# Mutations in a minibinder against a bacterial virulence factor domain-containing protein

Target sequence: MQEFLARISQRRAASRSGRLRGSGILTRYQILYWKTVPAQVKVFPESGRPLTRLMPDRFQAEIDRMAMEQGLAGTDDYLNQWQWTAKLERSGNPAQVLEALIQELEAEWNSRSSE

Starting binder sequence: DYNEIYERFLRQFRQLIIEFLDENDNFFAFFGGGGGDDDDDDDKDIITEFRKIFAEFRKAFQNGNDKDSEKEMYRLLEQMLELIKKKKKRKKKQ

Structure prediction before any mutation:
Amino acid sequence: MQEFLARISQRRAASRSGRLRGSGILTRYQILYWKTVPAQVKVFPESGRPLTRLMPDRFQAEIDRMAMEQGLAGTDDYLNQWQWTAKLERSGNPAQVLEALIQELEAEWNSRSSE
Amino acid sequence: DYNEIYERFLRQFRQLIIEFLDENDNFFAFFGGGGGDDDDDDDKDIITEFRKIFAEFRKAFQNGNDKDSEKEMYRLLEQMLELIKKKKKRKKKQ
């Protein structure tokens, strides 16, 4: 769990550096995970409230399926699996970053399913 | 259906957790916030209550597939829904 989140943060930080940006706007963000399943994306505009979006229903259903399969429902183990990543940065305005993150997380998930 | 009640409860429970975590970047403050009650916890009573409901739900499910266990699971689902309403109402006041 902790190692997974650390790897995600390292990979996302490297990606930020490699993008170098076209617009010069950086948006901070966090991703909420249960175990290795992304559940929600949060982006932080310079002013105003954070913008959040739940991952599509299939991710939510997968969290529930895994929790039931592993007998974690009703346990502290289930609760302890919920973690935000560290705050990361990415080029783009808040709306652009939000959409890009959702699309990338879906693509990464689909890649896992094909293995 | 007994499994369907379990699935509905887990969905509601997940929704509540996501709402709590949306308001708090520090996950350990929610679930590990035992003894210290400094200035951080408007929602400690709600967190305590849903941990209790979650544990009681597990006990009801483990007791077996009978009418009494099923009634208890429905009762706990209603308590969870009330807890979600309480959380949403408190958020509006803030």

The site on this virulence factor domain-containing protein combines helical residues, including Asp64, Met68, Asp76, Tyr78 and Leu79, with a loop around Gly74 and strands carrying Lys42 and Trp82. The 94-residue binder meets it with its first two helices and the loop between them. All structures and outcomes are model predictions, untested by experiment. Each mutant is built on and compared with the best design so far, the incumbent.

## Aspartate in place of Arg11

Binder Arg11, in the first helix, only grazes target Asp64. According to the prediction, aspartate here makes the binder worse at holding the target. The new carboxylate lies near that of Asp64, so repulsion is a likely cause.

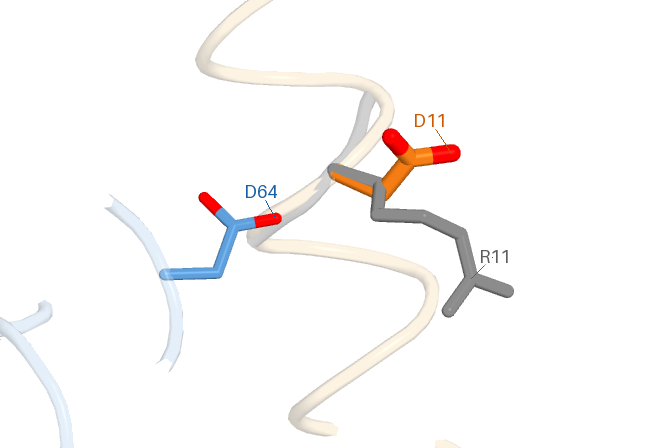
Aspartate in place of Arg11 beside Asp64, with the old side chain gray, the new one orange and target residues blue. Here and below, any dashes link polar atoms that lie close in one sampled model; a bond that most other predictions lack is treated as absent in the text.

## Tyrosine in place of Leu10, leucine in place of Phe31

Binder Leu10 rests against target Asp64, Met68 and Tyr78, and Phe31, in the binder's loop, against target Leu79. With both mutations, predicted binding is weaker. Tyr10 trades target Met68 for Ala67 and Ala73, while Leu31 loses target Leu79. Either change could be responsible.

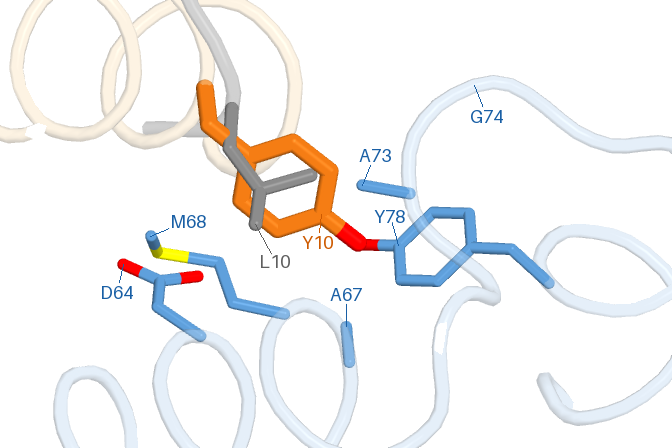
Tyrosine in place of Leu10, with target Asp64, Ala67, Met68, Ala73 and Tyr78.

## Serine in place of Phe28

Phe28, in the binder's loop, has no lasting contact with the target. In the model, the serine mutant looks neither better nor worse than the incumbent, which stays. Serine makes no lasting contact either, suggesting that this position contributes little.

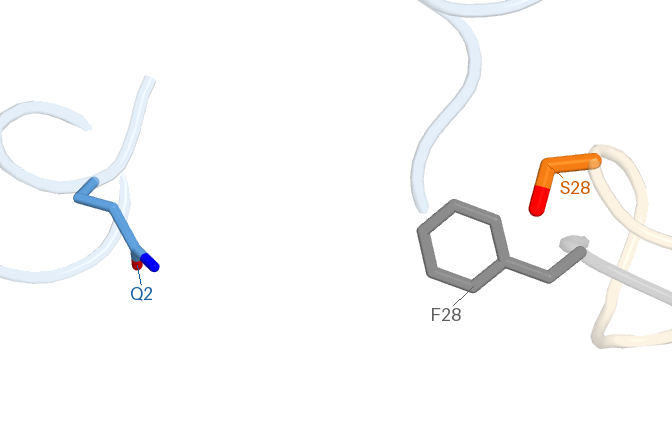
Serine in place of Phe28, with target Gln2.

## Methionine in place of Leu10

Binder Leu10, which touches target Asp64, Met68 and Tyr78, now changes alone. With methionine, the design is predicted to rank above the incumbent as a binder, and it becomes the new incumbent. Met10 keeps target Asp64 and Tyr78 and exchanges Met68 for Ala73. Binder Tyr6 gains hydrogen bonds to the backbone of target Asp64 and Met68, and binder Phe61 reaches Met68. The flexible, unbranched side chain may let its neighbors settle more closely.

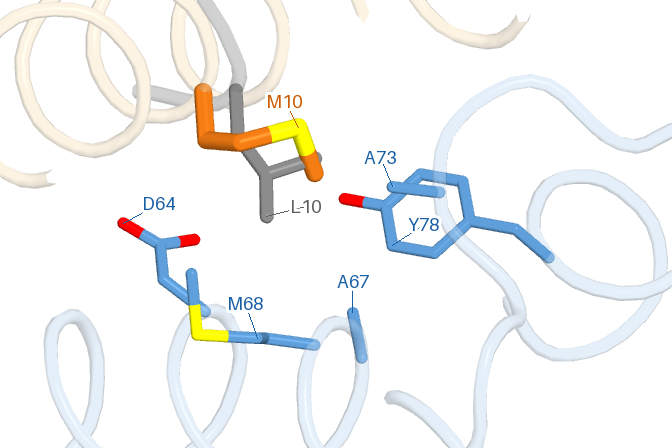
Methionine in place of Leu10, with target Asp64, Met68, Ala73 and Tyr78.

## Lysine in place of both Phe54 and Arg58

In the binder's second helix, Phe54 covers target Ala73, Gly74, Tyr78 and Leu79. Binder Arg58 lies along the target loop, hydrogen bonding to the backbone of Gly71 and Ala73. Carrying both lysines, the binder forms a far weaker modelled interaction than the incumbent. Lys54 forms a salt bridge with target Asp76 but retains only Leu79 of the old contacts, and Lys58 disengages. Losing hold of the target loop probably outweighs the new charge pair.

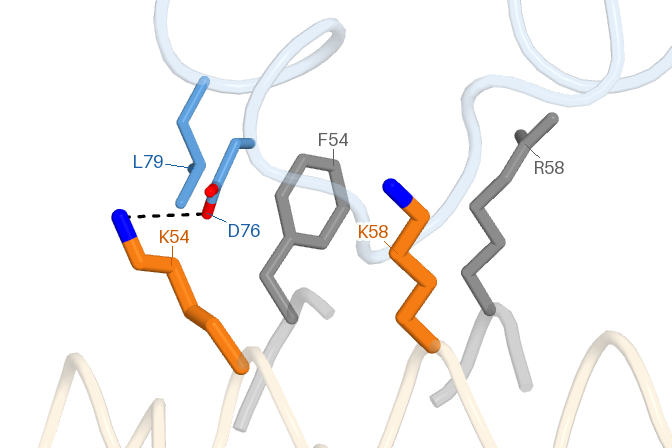
Lysine in place of Phe54 and Arg58 near target Asp76 and Leu79, with the old binder laid onto the new pose.

## Lysine in place of Phe54, leucine in place of Met73

Binder Phe54 spans the patch from target Ala73 to Leu79, whereas Met73, in the binder's third helix, has no stable target contact. With these mutations, the binder appears in the model to underperform the incumbent. Lys54 again pairs with target Asp76 and loses Tyr78, and Leu73 stays off the interface. The missing ring is the likelier cause, although the pair does not isolate it.

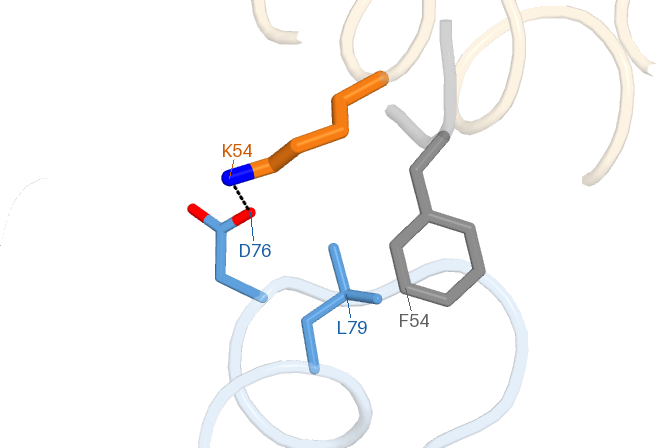
Lysine in place of Phe54 near target Asp76 and Leu79, with the old binder laid onto the new pose.

## Glycine in place of Asp22, leucine in place of Phe54

Binder Asp22, late in the first helix, makes a salt bridge and a backbone hydrogen bond with target Lys42. Binder Phe54 sits against target Tyr78, Leu79 and the adjoining loop. The prediction has this mutant holding the target far less well. Gly22 keeps only the backbone bond, and Leu54 reaches only target Gly74. Both losses may matter, and glycine also tends to destabilize helices.

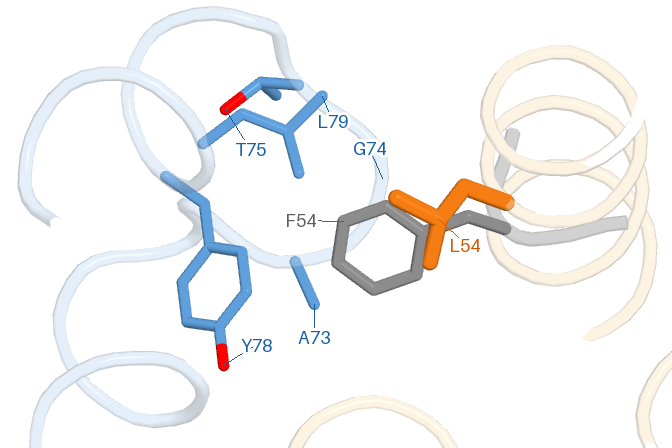
Leucine in place of Phe54, with target Ala73, Gly74, Tyr78 and Leu79.

## Histidine in place of Phe13, tyrosine in place of Arg14

In the binder's first helix, Phe13 contacts target Tyr78 and Leu79. Binder Arg14 hydrogen bonds to target Gln60, pairs with Asp64 and lies against Ile63 and Trp82. With both replaced, the binder is expected to bind much worse. The pose shifts, His13 hydrogen bonds to target Tyr78 but loses Leu79, and Tyr14 keeps neither polar interaction. Lost charge pairing and lost nonpolar contact could both contribute.

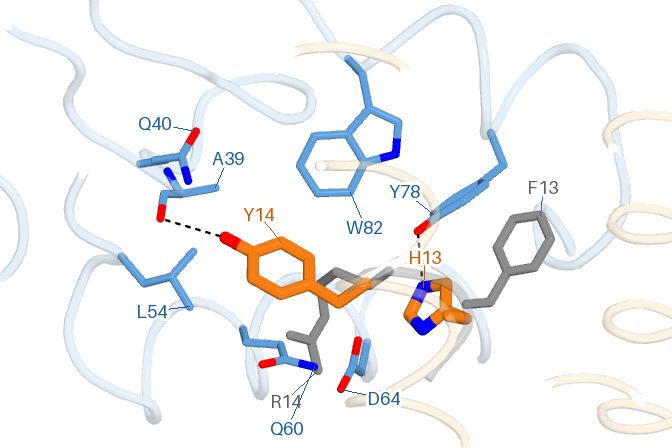
Tyrosine in place of Arg14 and histidine in place of Phe13, with target Gln60, Asp64, Tyr78 and Trp82.

## Lysine in place of Phe54

Binder Phe54, with its contacts to target Ala73, Gly74, Tyr78 and Leu79, now changes alone. The lysine mutant looks like a far worse binder than the incumbent in the prediction. Lys54 loses target Ala73 and Tyr78, and its salt bridge to target Asp76 comes as binder Arg51 loses its own. Lysine thus seems to give up the ring's packing merely to take over an existing charge pair.

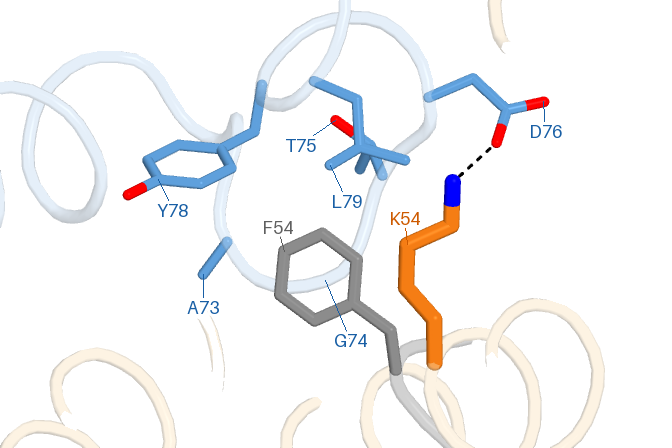
Lysine in place of Phe54, with target Ala73, Gly74, Asp76, Tyr78 and Leu79.

## Phenylalanine in place of Met10, methionine in place of Arg58

Binder Met10 touches target Asp64, Ala73 and Tyr78, and binder Arg58 bonds to the target loop's backbone. The mutant is predicted to rank alongside the incumbent, which is retained. Phe10 exchanges target Ala73 for Met68, and Met58 keeps only target Gly74. New contacts, including a salt bridge from binder Arg11 to target Asp57, may offset the lost hydrogen bonds.

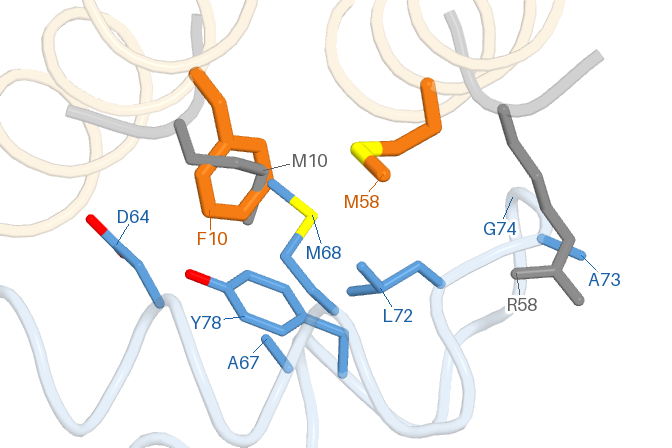
Methionine in place of Arg58 and phenylalanine in place of Met10, with target Asp64, Met68, Ala73, Gly74 and Tyr78.

## Valine in place of Phe27, asparagine in place of Arg51

Phe27, in the binder's loop, brushes target Leu79 and Trp82. Arg51, in its second helix, pairs with target Asp76 and touches Leu79. With these mutations, the computed interaction is far weaker than the incumbent's. The model finds no reliable binding arrangement, so new contacts cannot be assigned. Neutral asparagine cannot form the salt bridge, which is a possible cause.

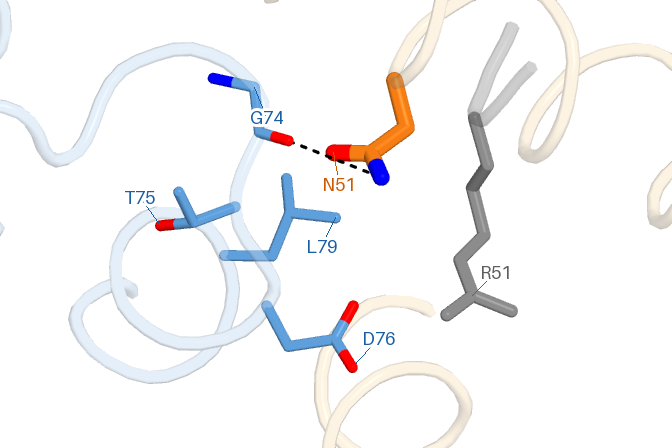
Asparagine in place of Arg51, with target Thr75, Asp76 and Leu79.

## Tyrosine in place of Asp25, lysine in place of Phe27

Both binder loop residues make only marginal contact, Asp25 with target Trp84 and Phe27 with target Leu79 and Trp82. The mutant appears to match the incumbent in predicted binding and is not carried forward. Tyr25 settles against target Lys42, Phe44 and Trp84, while Lys27 finds no steady partner. The added packing may be worth little, or may be cancelled by the other mutation.

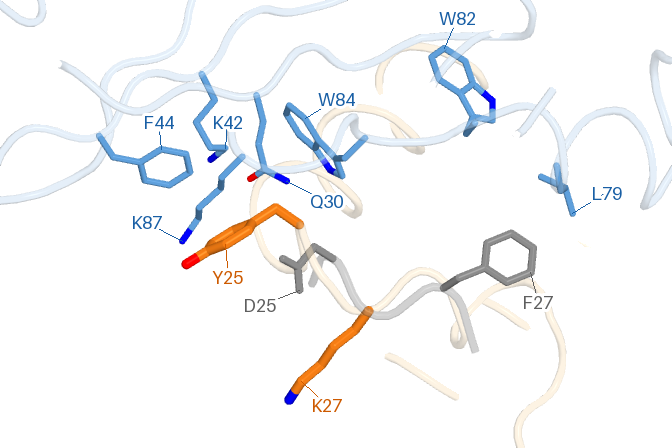
Tyrosine in place of Asp25 and lysine in place of Phe27, with target Lys42, Phe44, Leu79, Trp82 and Trp84.

## Leucine in place of Arg11

Binder Arg11 sits at the edge of contact with target Asp64. According to the prediction, leucine makes the binder much worse at holding the target. Leu11 is just as peripheral, and the contacts do not explain the drop.

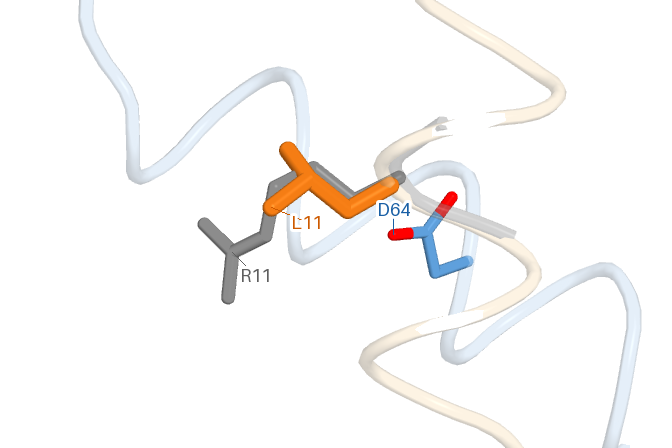
Leucine in place of Arg11, beside target Asp64.

## Tryptophan in place of Asp22

Binder Asp22 engages target Lys42 through both its charge and its backbone. With tryptophan in place, predicted binding is far poorer. The indole lies against target Lys42, Pro50 and Thr52, but both polar interactions disappear, as does the backbone bond from binder Leu21 to target Trp84. Added bulk seems a poor substitute for this polar pairing.

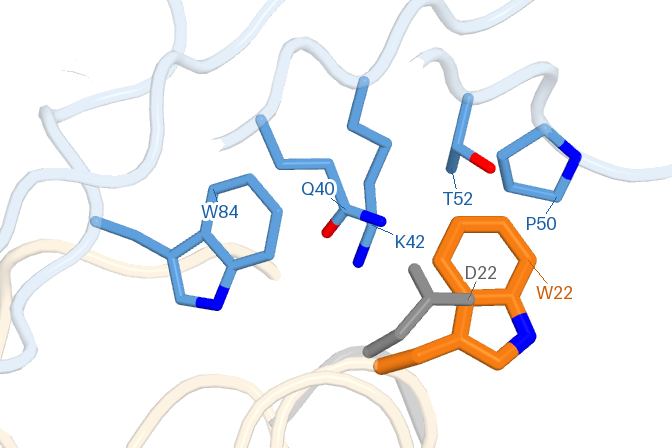
Tryptophan in place of Asp22, with target Lys42, Pro50, Thr52 and Trp84.

## Isoleucine in place of Phe27, methionine in place of Phe54

Binder Phe27 skims target Leu79 and Trp82, while binder Phe54 covers target Ala73, Gly74, Tyr78 and Leu79. The modelled mutant looks like a worse binder than the incumbent. Ile27 has no lasting contact, and Met54 gains target Thr75 but loses Ala73 and Tyr78. Every replacement of Phe54 loses Tyr78, suggesting that a flat ring fits this patch best.

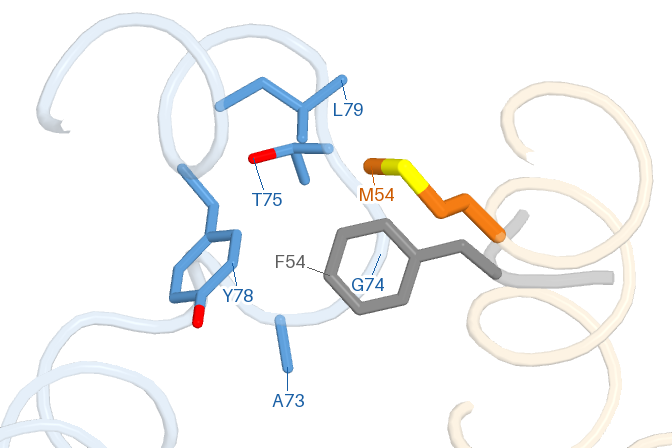
Methionine in place of Phe54, with target Ala73, Gly74, Thr75, Tyr78 and Leu79.

## Alanine in place of Arg51

Binder Arg51 forms a salt bridge with target Asp76 and leans on Leu79. With alanine, the design is predicted to rank far below the incumbent. Ala51 touches only target Thr75, so this single mutation points to a need for a long, positive side chain.

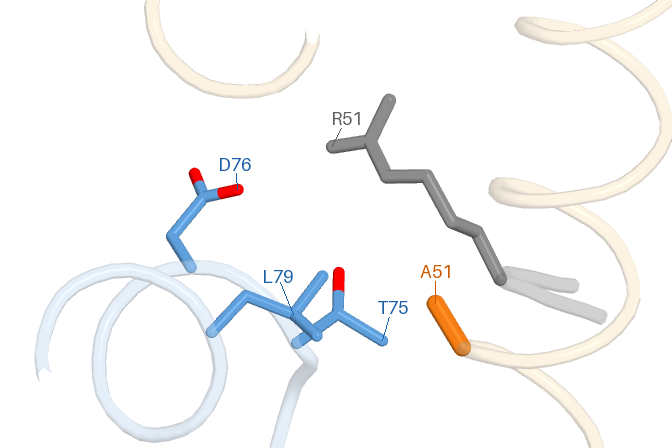
Alanine in place of Arg51, with target Thr75, Asp76 and Leu79.

## Leucine in place of Tyr6

Tyr6, early in the binder's first helix, touches target Met68 and Ala73 and hydrogen bonds to the backbone of Asp64 and Met68. Carrying leucine, the binder forms a weaker computed interaction. Leu6 keeps only the Met68 packing, and binder Arg58 loses its bonds to the target loop. Tyrosine's reach and hydroxyl probably help secure this end of the interface.

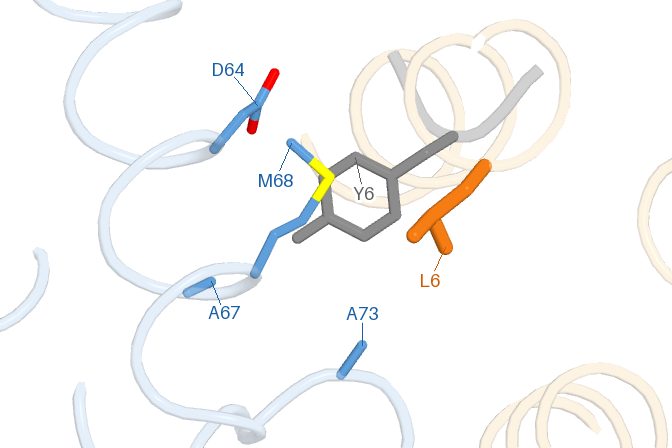
Leucine in place of Tyr6, with target Asp64, Met68 and Ala73.

## Alanine in place of Arg11, valine in place of Ile17

In the binder's first helix, Arg11 grazes target Asp64 and Ile17 rests on target Trp82. With both mutations, the binder is predicted to outbind the incumbent and replaces it. The smaller side chains keep the same partners, so the contacts do not explain the gain, and neither mutation can be credited alone.

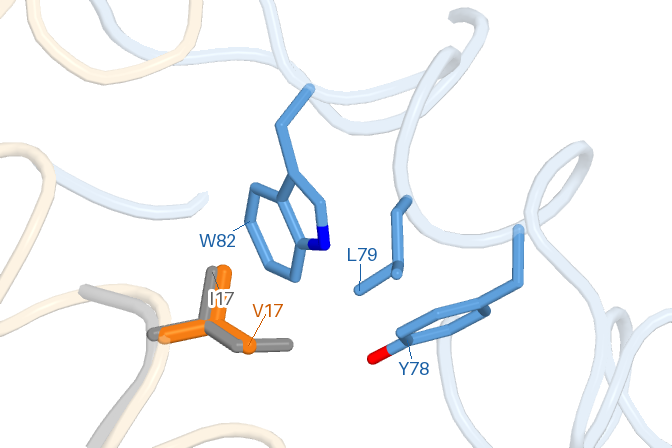
Valine in place of Ile17, with target Tyr78, Leu79 and Trp82.

## The best design

The best design carries Met10, Ala11 and Val17. It is predicted to bind better than the starting design, with a confidently modelled interface.

Final binder sequence: DYNEIYERFMAQFRQLVIEFLDENDNFFAFFGGGGGDDDDDDDKDIITEFRKIFAEFRKAFQNGNDKDSEKEMYRLLEQMLELIKKKKKRKKKQ

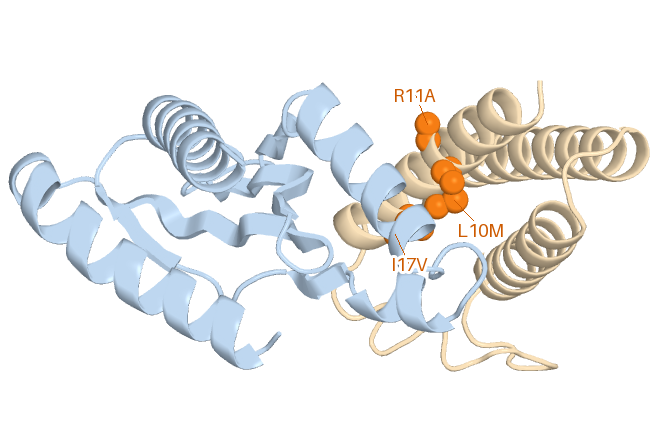
The final complex, with the target pale blue, the binder pale orange and side chains that differ from the start as orange spheres.

## What the target wants from a binder

The predictions favor aromatic packing flanked by matched charges. Single mutations support phenylalanine at binder position 54 over target Tyr78, Leu79 and the loop, arginine at 51 opposite target Asp76, and aspartate at 22 opposite target Lys42. They also support tyrosine at 6 near target Met68, and methionine over leucine at 10. Binder Phe13, Arg14 and Arg58 make extensive contacts but change only in paired mutations, so their individual worth is uncertain. Binder Val17, Ile18 and Leu21 supply nonpolar cover for target Trp82.

The predictions disfavor lysine at binder position 54, and aliphatic residues there fare poorly in paired mutants. They also argue against removing the charges at 22 and 51, and against aspartate or leucine at 11, where alanine succeeds alongside Val17. Binder loop positions 25 and 28 appear tolerant, but the changes made there bring no predicted gain.